User: A leucine in a loop of the target, [ribosomal protein bS18]-alanine N-acetyltransferase from Micrococcales, lies amid the side chains of this nanobody. How do substitutions around it change the interface?

Target: MEVELFGAAAWSPQSLREEITGPGRTYVGAVLPDGRLVGYAGTWFDGYDVQVMTVGTDAAHQGRGIARRMLVHLLDAARTAGAAAALLEVRVDNDPAIHLYESLGFTRLGRRRGYYQPENADAWTMRRDLRAR

Starting nanobody: QVQLQESGGGLVQAGGSLRLSCTTSGLPSDIKVISWFRQAPGEEREFVGAIFYIINYKDYADSVKGRFTISRDNAKNTFYLQMNSLKTEDTAVYYCAAGSGFGPRTREEYAYWGQGTQVTVSS

Predicted structure:
Amino acid sequence: MEVELFGAAAWSPQSLREEITGPGRTYVGAVLPDGRLVGYAGTWFDGYDVQVMTVGTDAAHQGRGIARRMLVHLLDAARTAGAAAALLEVRVDNDPAIHLYESLGFTRLGRRRGYYQPENADAWTMRRDLRAR
Amino acid sequence: QVQLQESGGGLVQAGGSLRLSCTTSGLPSDIKVISWFRQAPGEEREFVGAIFYIINYKDYADSVKGRFTISRDNAKNTFYLQMNSLKTEDTAVYYCAAGSGFGPRTREEYAYWGQGTQVTVSS
């Protein structure tokens, strides 16, 4: 199965798109040859660091490296834009996601109690240095 | 306190146009997609179209492609369904729905639904 990445609204400085995506935000989508969306991911760059905001894939297409490909793309874009590091939060019990992020060079910084509401679940804050090549 | 409220339905001649609105409030942060479904009497709810609004990615049923367009307003709390070149078979109650899945055509992927607005297309 072939998947293509595209840059969504982040490539357009249009006023409407800025309101949809907000300043400093970048999103990519993953689509099949027939145009069906099977994943998307986004980041927010504050001028110093980039925050990974969302990563999602269609359950029917998990295990095919879609999330990794989107994250590699976004992290490369963040490095090119001058971000010093990438940061994210992930549920402490989400082992598949934690393993993915560790394989991409993220390390755990600390635990944020009750980060996810309403279920009151904890998150790991994870960080990857982007300055080193 | 999730609320979805449809408006803008009515009676319109075939070939005409109508714009429906879906005003949203209280959407959880994991909501990714707003969709429109429709239901004619005695029929199952049928997918019309969806928008993954953060990335402005849109999916439409074949029966409405090129005639219907989904968009989001500047205040980001209202989604529109612009219906052009209306046909009598477009007559239905139209519902907006909100969900977090990647199966936009599957009604079970949507946790929140509005009450519906009637569209009647006369010949």

Reply: That leucine is L37, beside strands carrying the target's F6, Y27 and Y40. Numbering is sequential along each chain, not an antibody scheme. All structures and binding changes here come from computer prediction, not experiment. Each mutant is compared with the baseline, the best design so far.

User: What does Y57T do in the binder's CDR2?

Reply: It is expected to hurt. Y57 rests against the target's F6, V31 and L37 and hydrogen bonds to the backbone of G35. The mutant has no reliable placement, perhaps because threonine is too short to reach them.

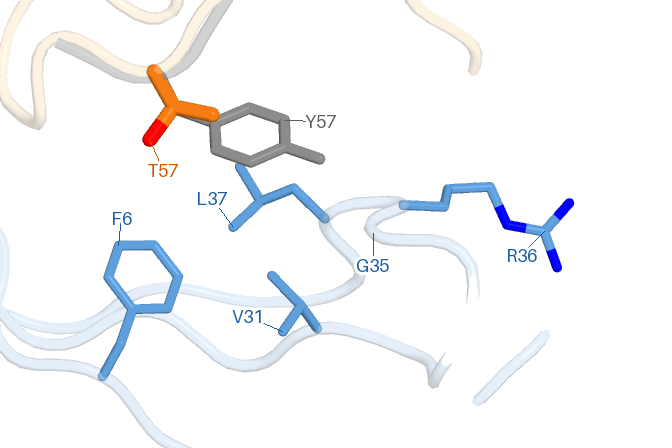
Y57T overlaid on the baseline pose near target F6, V31, G35 and L37, with the old side chain gray, the new one orange and target residues blue. Each close-up shows one of several predicted models, with close polar atoms joined by dashes; the discussion ignores those that don't recur across predictions.

User: And F102T, in CDR3?

Reply: The predicted effect is negative. F102 covers the target from L37 to Y40 and from G56 to D58. With threonine the binding mode is uncertain, and a polar hydroxyl may suit this patch poorly.

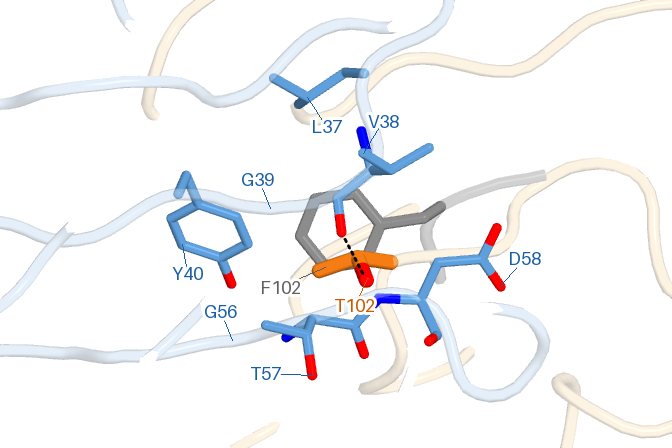
F102T with target L37 to Y40 and G56 to D58.

User: What about I55T, in CDR2?

Reply: This is expected to hurt too. I55 nestles among the target's A8, Y27, L37 and Y40. Threonine keeps the branching but is smaller and more polar, which may be why the mutant finds no convincing position.

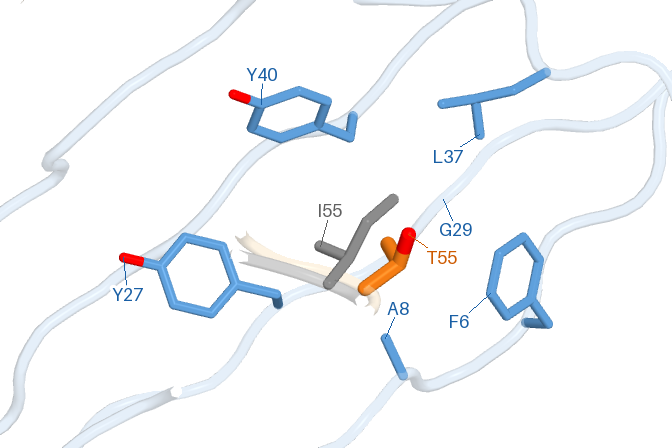
I55T overlaid on the baseline pose near target A8, Y27, L37 and Y40.

User: How does F52L fare, in the same loop?

Reply: Its predicted effect is negative. F52 leans on the target's L37, while the leucine mutant cannot be placed with confidence. Hydrophobicity is retained, so the ring's size or flatness probably matters.

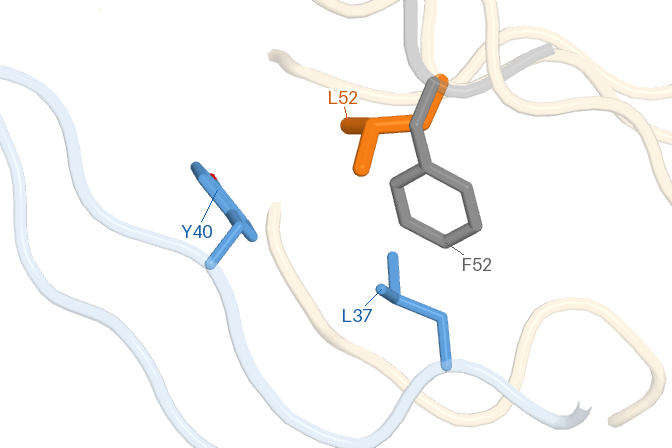
F52L beside target L37 and Y40.

User: What happens with K32I, in CDR1?

Reply: It is expected to help, and becomes the baseline. Lysine and isoleucine both touch the target's Y40, so no new partner explains the gain. A compact, uncharged side chain plausibly sits better against that ring.

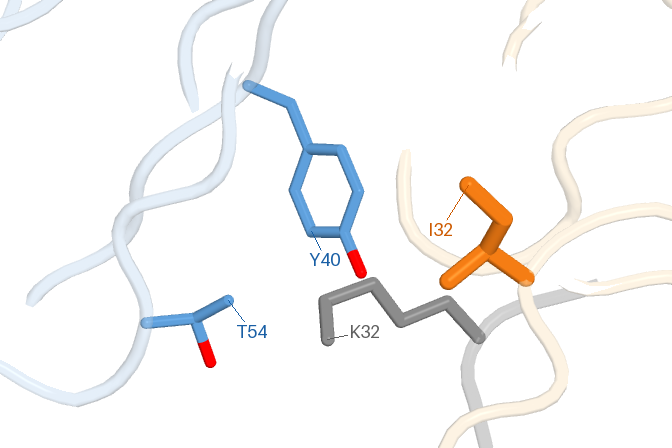
K32I beside target Y40 and T54.

User: And Y57L?

Reply: The predicted effect is negative. Leucine still meets the target's F6 and L37, but loses V31 and the hydrogen bond to G35. Tyrosine's reach and hydrogen bonding seem to add something that a hydrophobic group alone lacks.

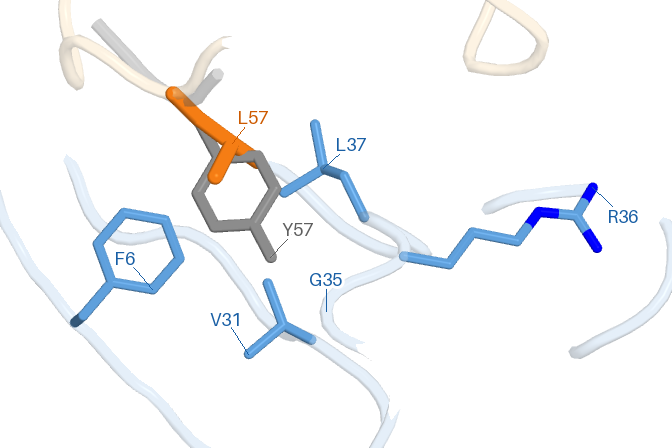
Y57L with target F6, V31, G35 and L37.

User: What does I54E do in CDR2?

Reply: It is expected to hurt badly. I54 lies against the target's Y27, and the mutant has no dependable pose. In this baseline, trading a hydrophobic contact for a charge may be costly.

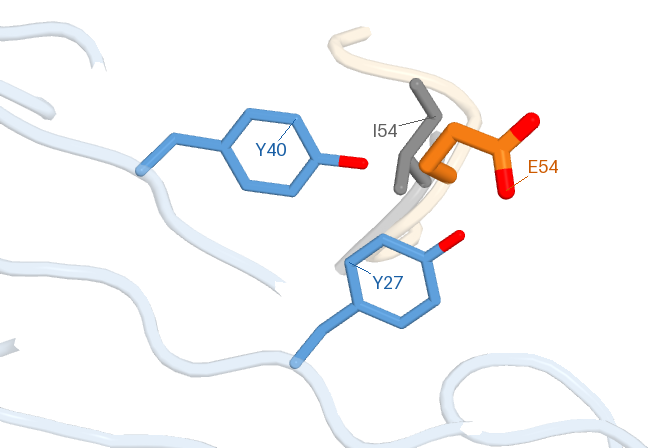
I54E near target Y27 and Y40.

User: How about F52L/I55E?

Reply: The predicted effect is strongly negative. In the baseline, F52 touches the target's L37, and I55 touches Y27, L37 and Y40. The mutant's placement is unresolved. Burying a carboxylate there is probably unfavorable, but F52L is already a predicted liability, so the blame cannot be apportioned.

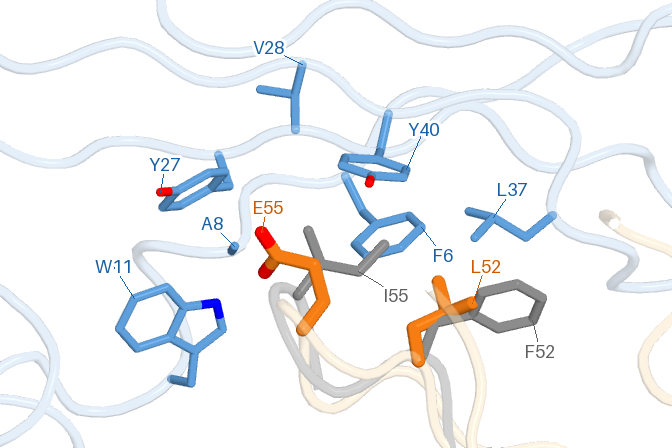
F52L/I55E overlaid on the baseline pose near target Y27, L37 and Y40.

User: And I32L/I55Y?

Reply: That pair is expected to hurt a great deal. Both isoleucines contact the target's Y40, with I55 also reaching Y27 and L37, and no clear arrangement emerges without them. Tyrosine may be too bulky at 55, though either substitution could be responsible.

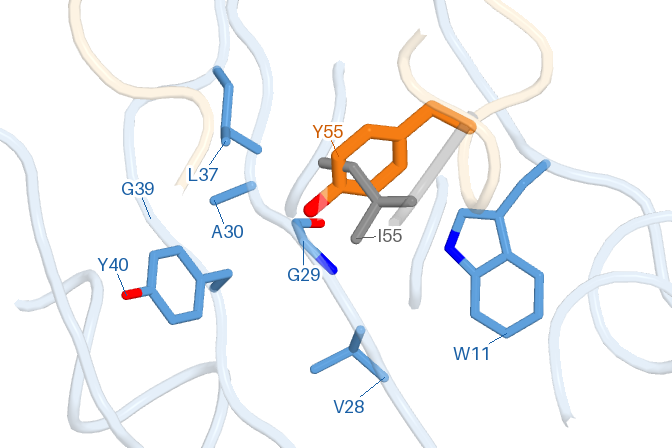
The I55Y substitution among target V28, G29, L37 and Y40.

User: What about I54E/F102V?

Reply: Together they are expected to help, and both enter the baseline. E54 keeps the contact with the target's Y27. V102 holds L37, V38, T57 and D58, gives up G39 and Y40, and picks up G56. Meanwhile the binder's F52 reaches Y40, and its Y57 gains a hydrogen bond to the backbone of L37.

Since I54E alone is predicted to be very harmful, context evidently matters. Valine, smaller than phenylalanine yet nonpolar unlike threonine, may let the loops settle differently. F102V is not assessed alone, however, so the credit belongs to the pair.

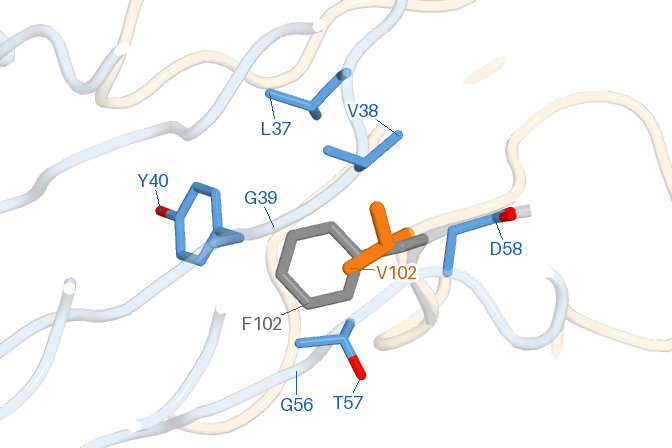
F102V, with the old binder overlaid on the new pose, near target L37 to Y40 and G56 to D58.

User: What does T106D do in CDR3?

Reply: Its predicted effect is sharply negative. Neither threonine nor aspartate makes a lasting contact with the target, yet the binder shifts position. Direct contacts don't explain this, though the new charge might alter the loop's shape.

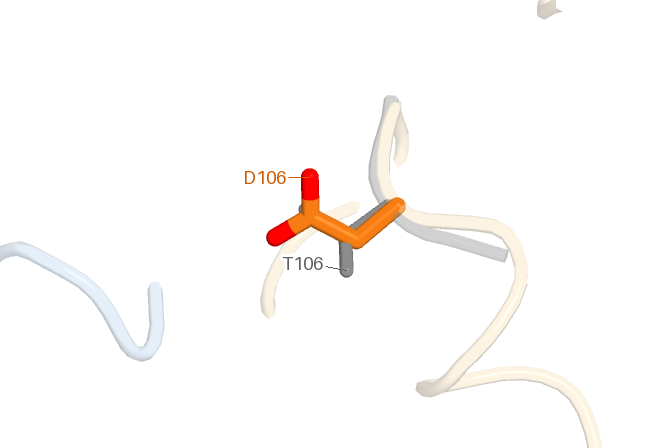
T106D, with the old binder overlaid on the new pose and no target residue near enough to draw.

User: And I32L by itself?

Reply: It is expected to hurt severely. I32 sits against the target's Y40, whereas the leucine mutant has no trustworthy pose. The two are isomers, so shape, particularly branching next to the backbone, is the likely difference.

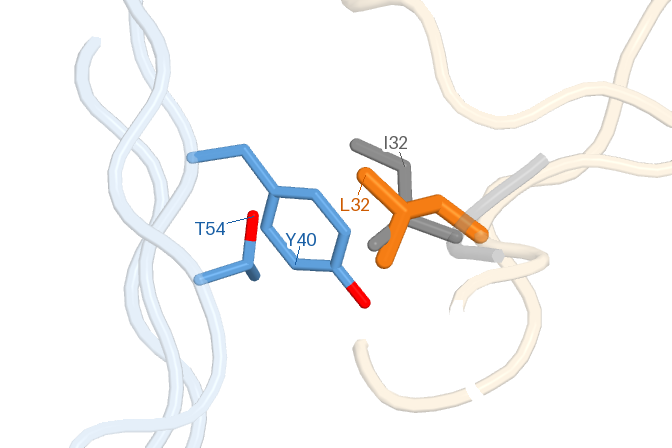
I32L beside target Y40 and T54.

User: How does E54T/I55M fare?

Reply: The predicted effect is large and negative. E54 touches the target's Y27, and I55 now lies among F6, Y27, V28 and Y40. The mutant's binding mode is uncertain. Threonine's shorter reach or methionine's flexibility could contribute, but the pair doesn't separate them.

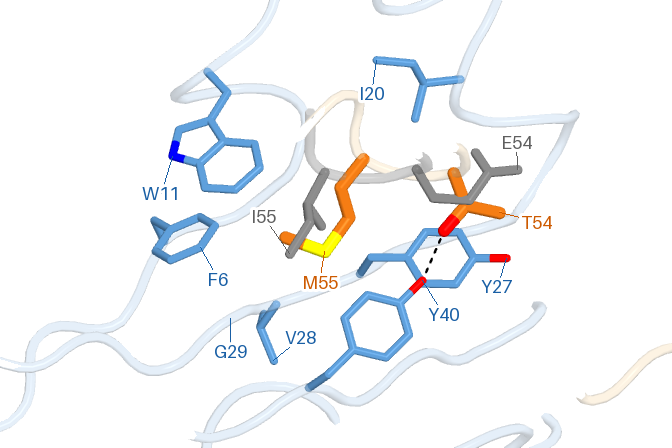
E54T/I55M with target F6, Y27, V28 and Y40.

User: What about I55L?

Reply: This is expected to help, and it joins the baseline. Leucine keeps the target's F6, Y27, V28 and Y40 and adds G29. Branching farther from the backbone probably lets it fill the space over this glycine while staying hydrophobic.

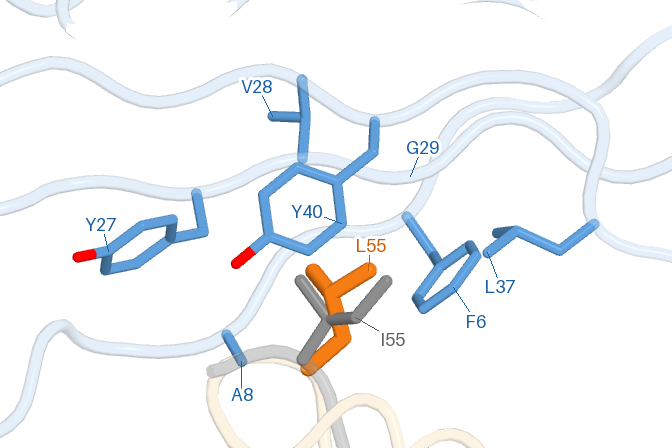
I55L among target F6, Y27, V28, G29 and Y40.

User: And F52H/Y57I?

Reply: The pair is expected to hurt considerably. F52 contacts the target's L37 and Y40, while Y57 touches F6 and L37 and hydrogen bonds to the backbone at G35 and L37. The mutant cannot be positioned reliably. Histidine is more polar than phenylalanine and isoleucine has no hydroxyl, so either could weaken the predicted binding.

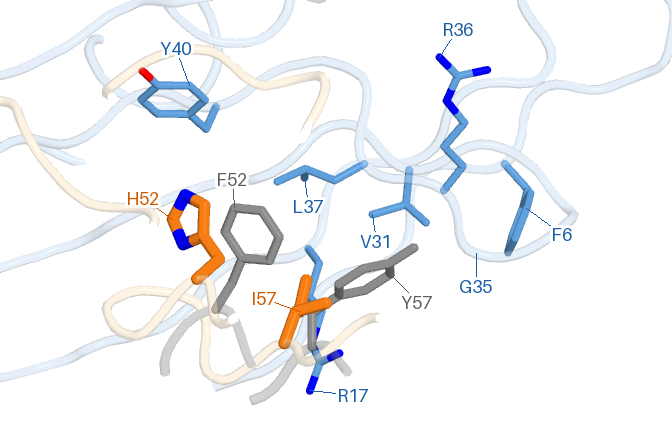
F52H/Y57I with target F6, G35, L37 and Y40.

User: Which design comes out best overall?

Reply: The one carrying K32I/I54E/I55L/F102V. It is predicted to bind far better than the start, though confidence in its modelled interface is only moderate.

Final nanobody: QVQLQESGGGLVQAGGSLRLSCTTSGLPSDIIVISWFRQAPGEEREFVGAIFYELNYKDYADSVKGRFTISRDNAKNTFYLQMNSLKTEDTAVYYCAAGSGVGPRTREEYAYWGQGTQVTVSS

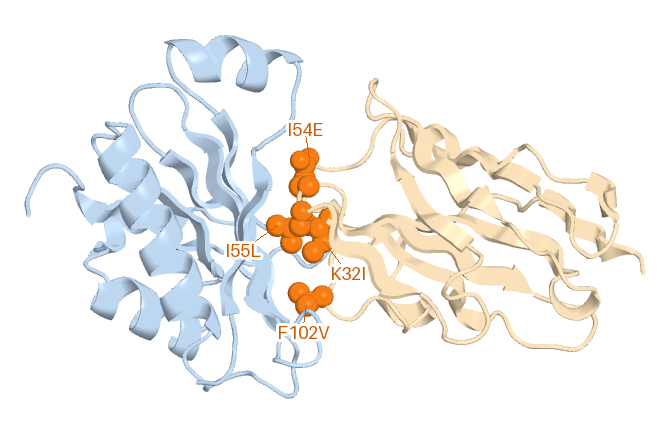
The final complex, with the target pale blue, the binder pale orange and side chains that differ from the start as orange spheres.

User: So what does this target want from a binder?

Reply: The predictions favor closely fitted hydrophobic side chains around the target's L37 and Y40, supported by hydrogen bonds to its loop backbone. In the binder, that means isoleucine at 32 against Y40, phenylalanine at 52 across L37 and Y40, and leucine at 55 among F6, Y27, G29 and Y40. At 57 they favor tyrosine, which combines a ring with hydrogen bonding to G35 and L37. Valine at 102, over L37 to G39, G56 and T57, is supported only together with glutamate at 54 beside Y27.

They disfavor threonine at 55, 57 or 102, leucine at 32, 52 or 57, and aspartate at 106, even though that position has no stable target contact. Charged or bulky residues at 55 look risky, but that evidence comes only from double mutants. Shape appears to count as much as hydrophobicity, since swapping isoleucine for leucine is expected to help at 55 and hurt at 32.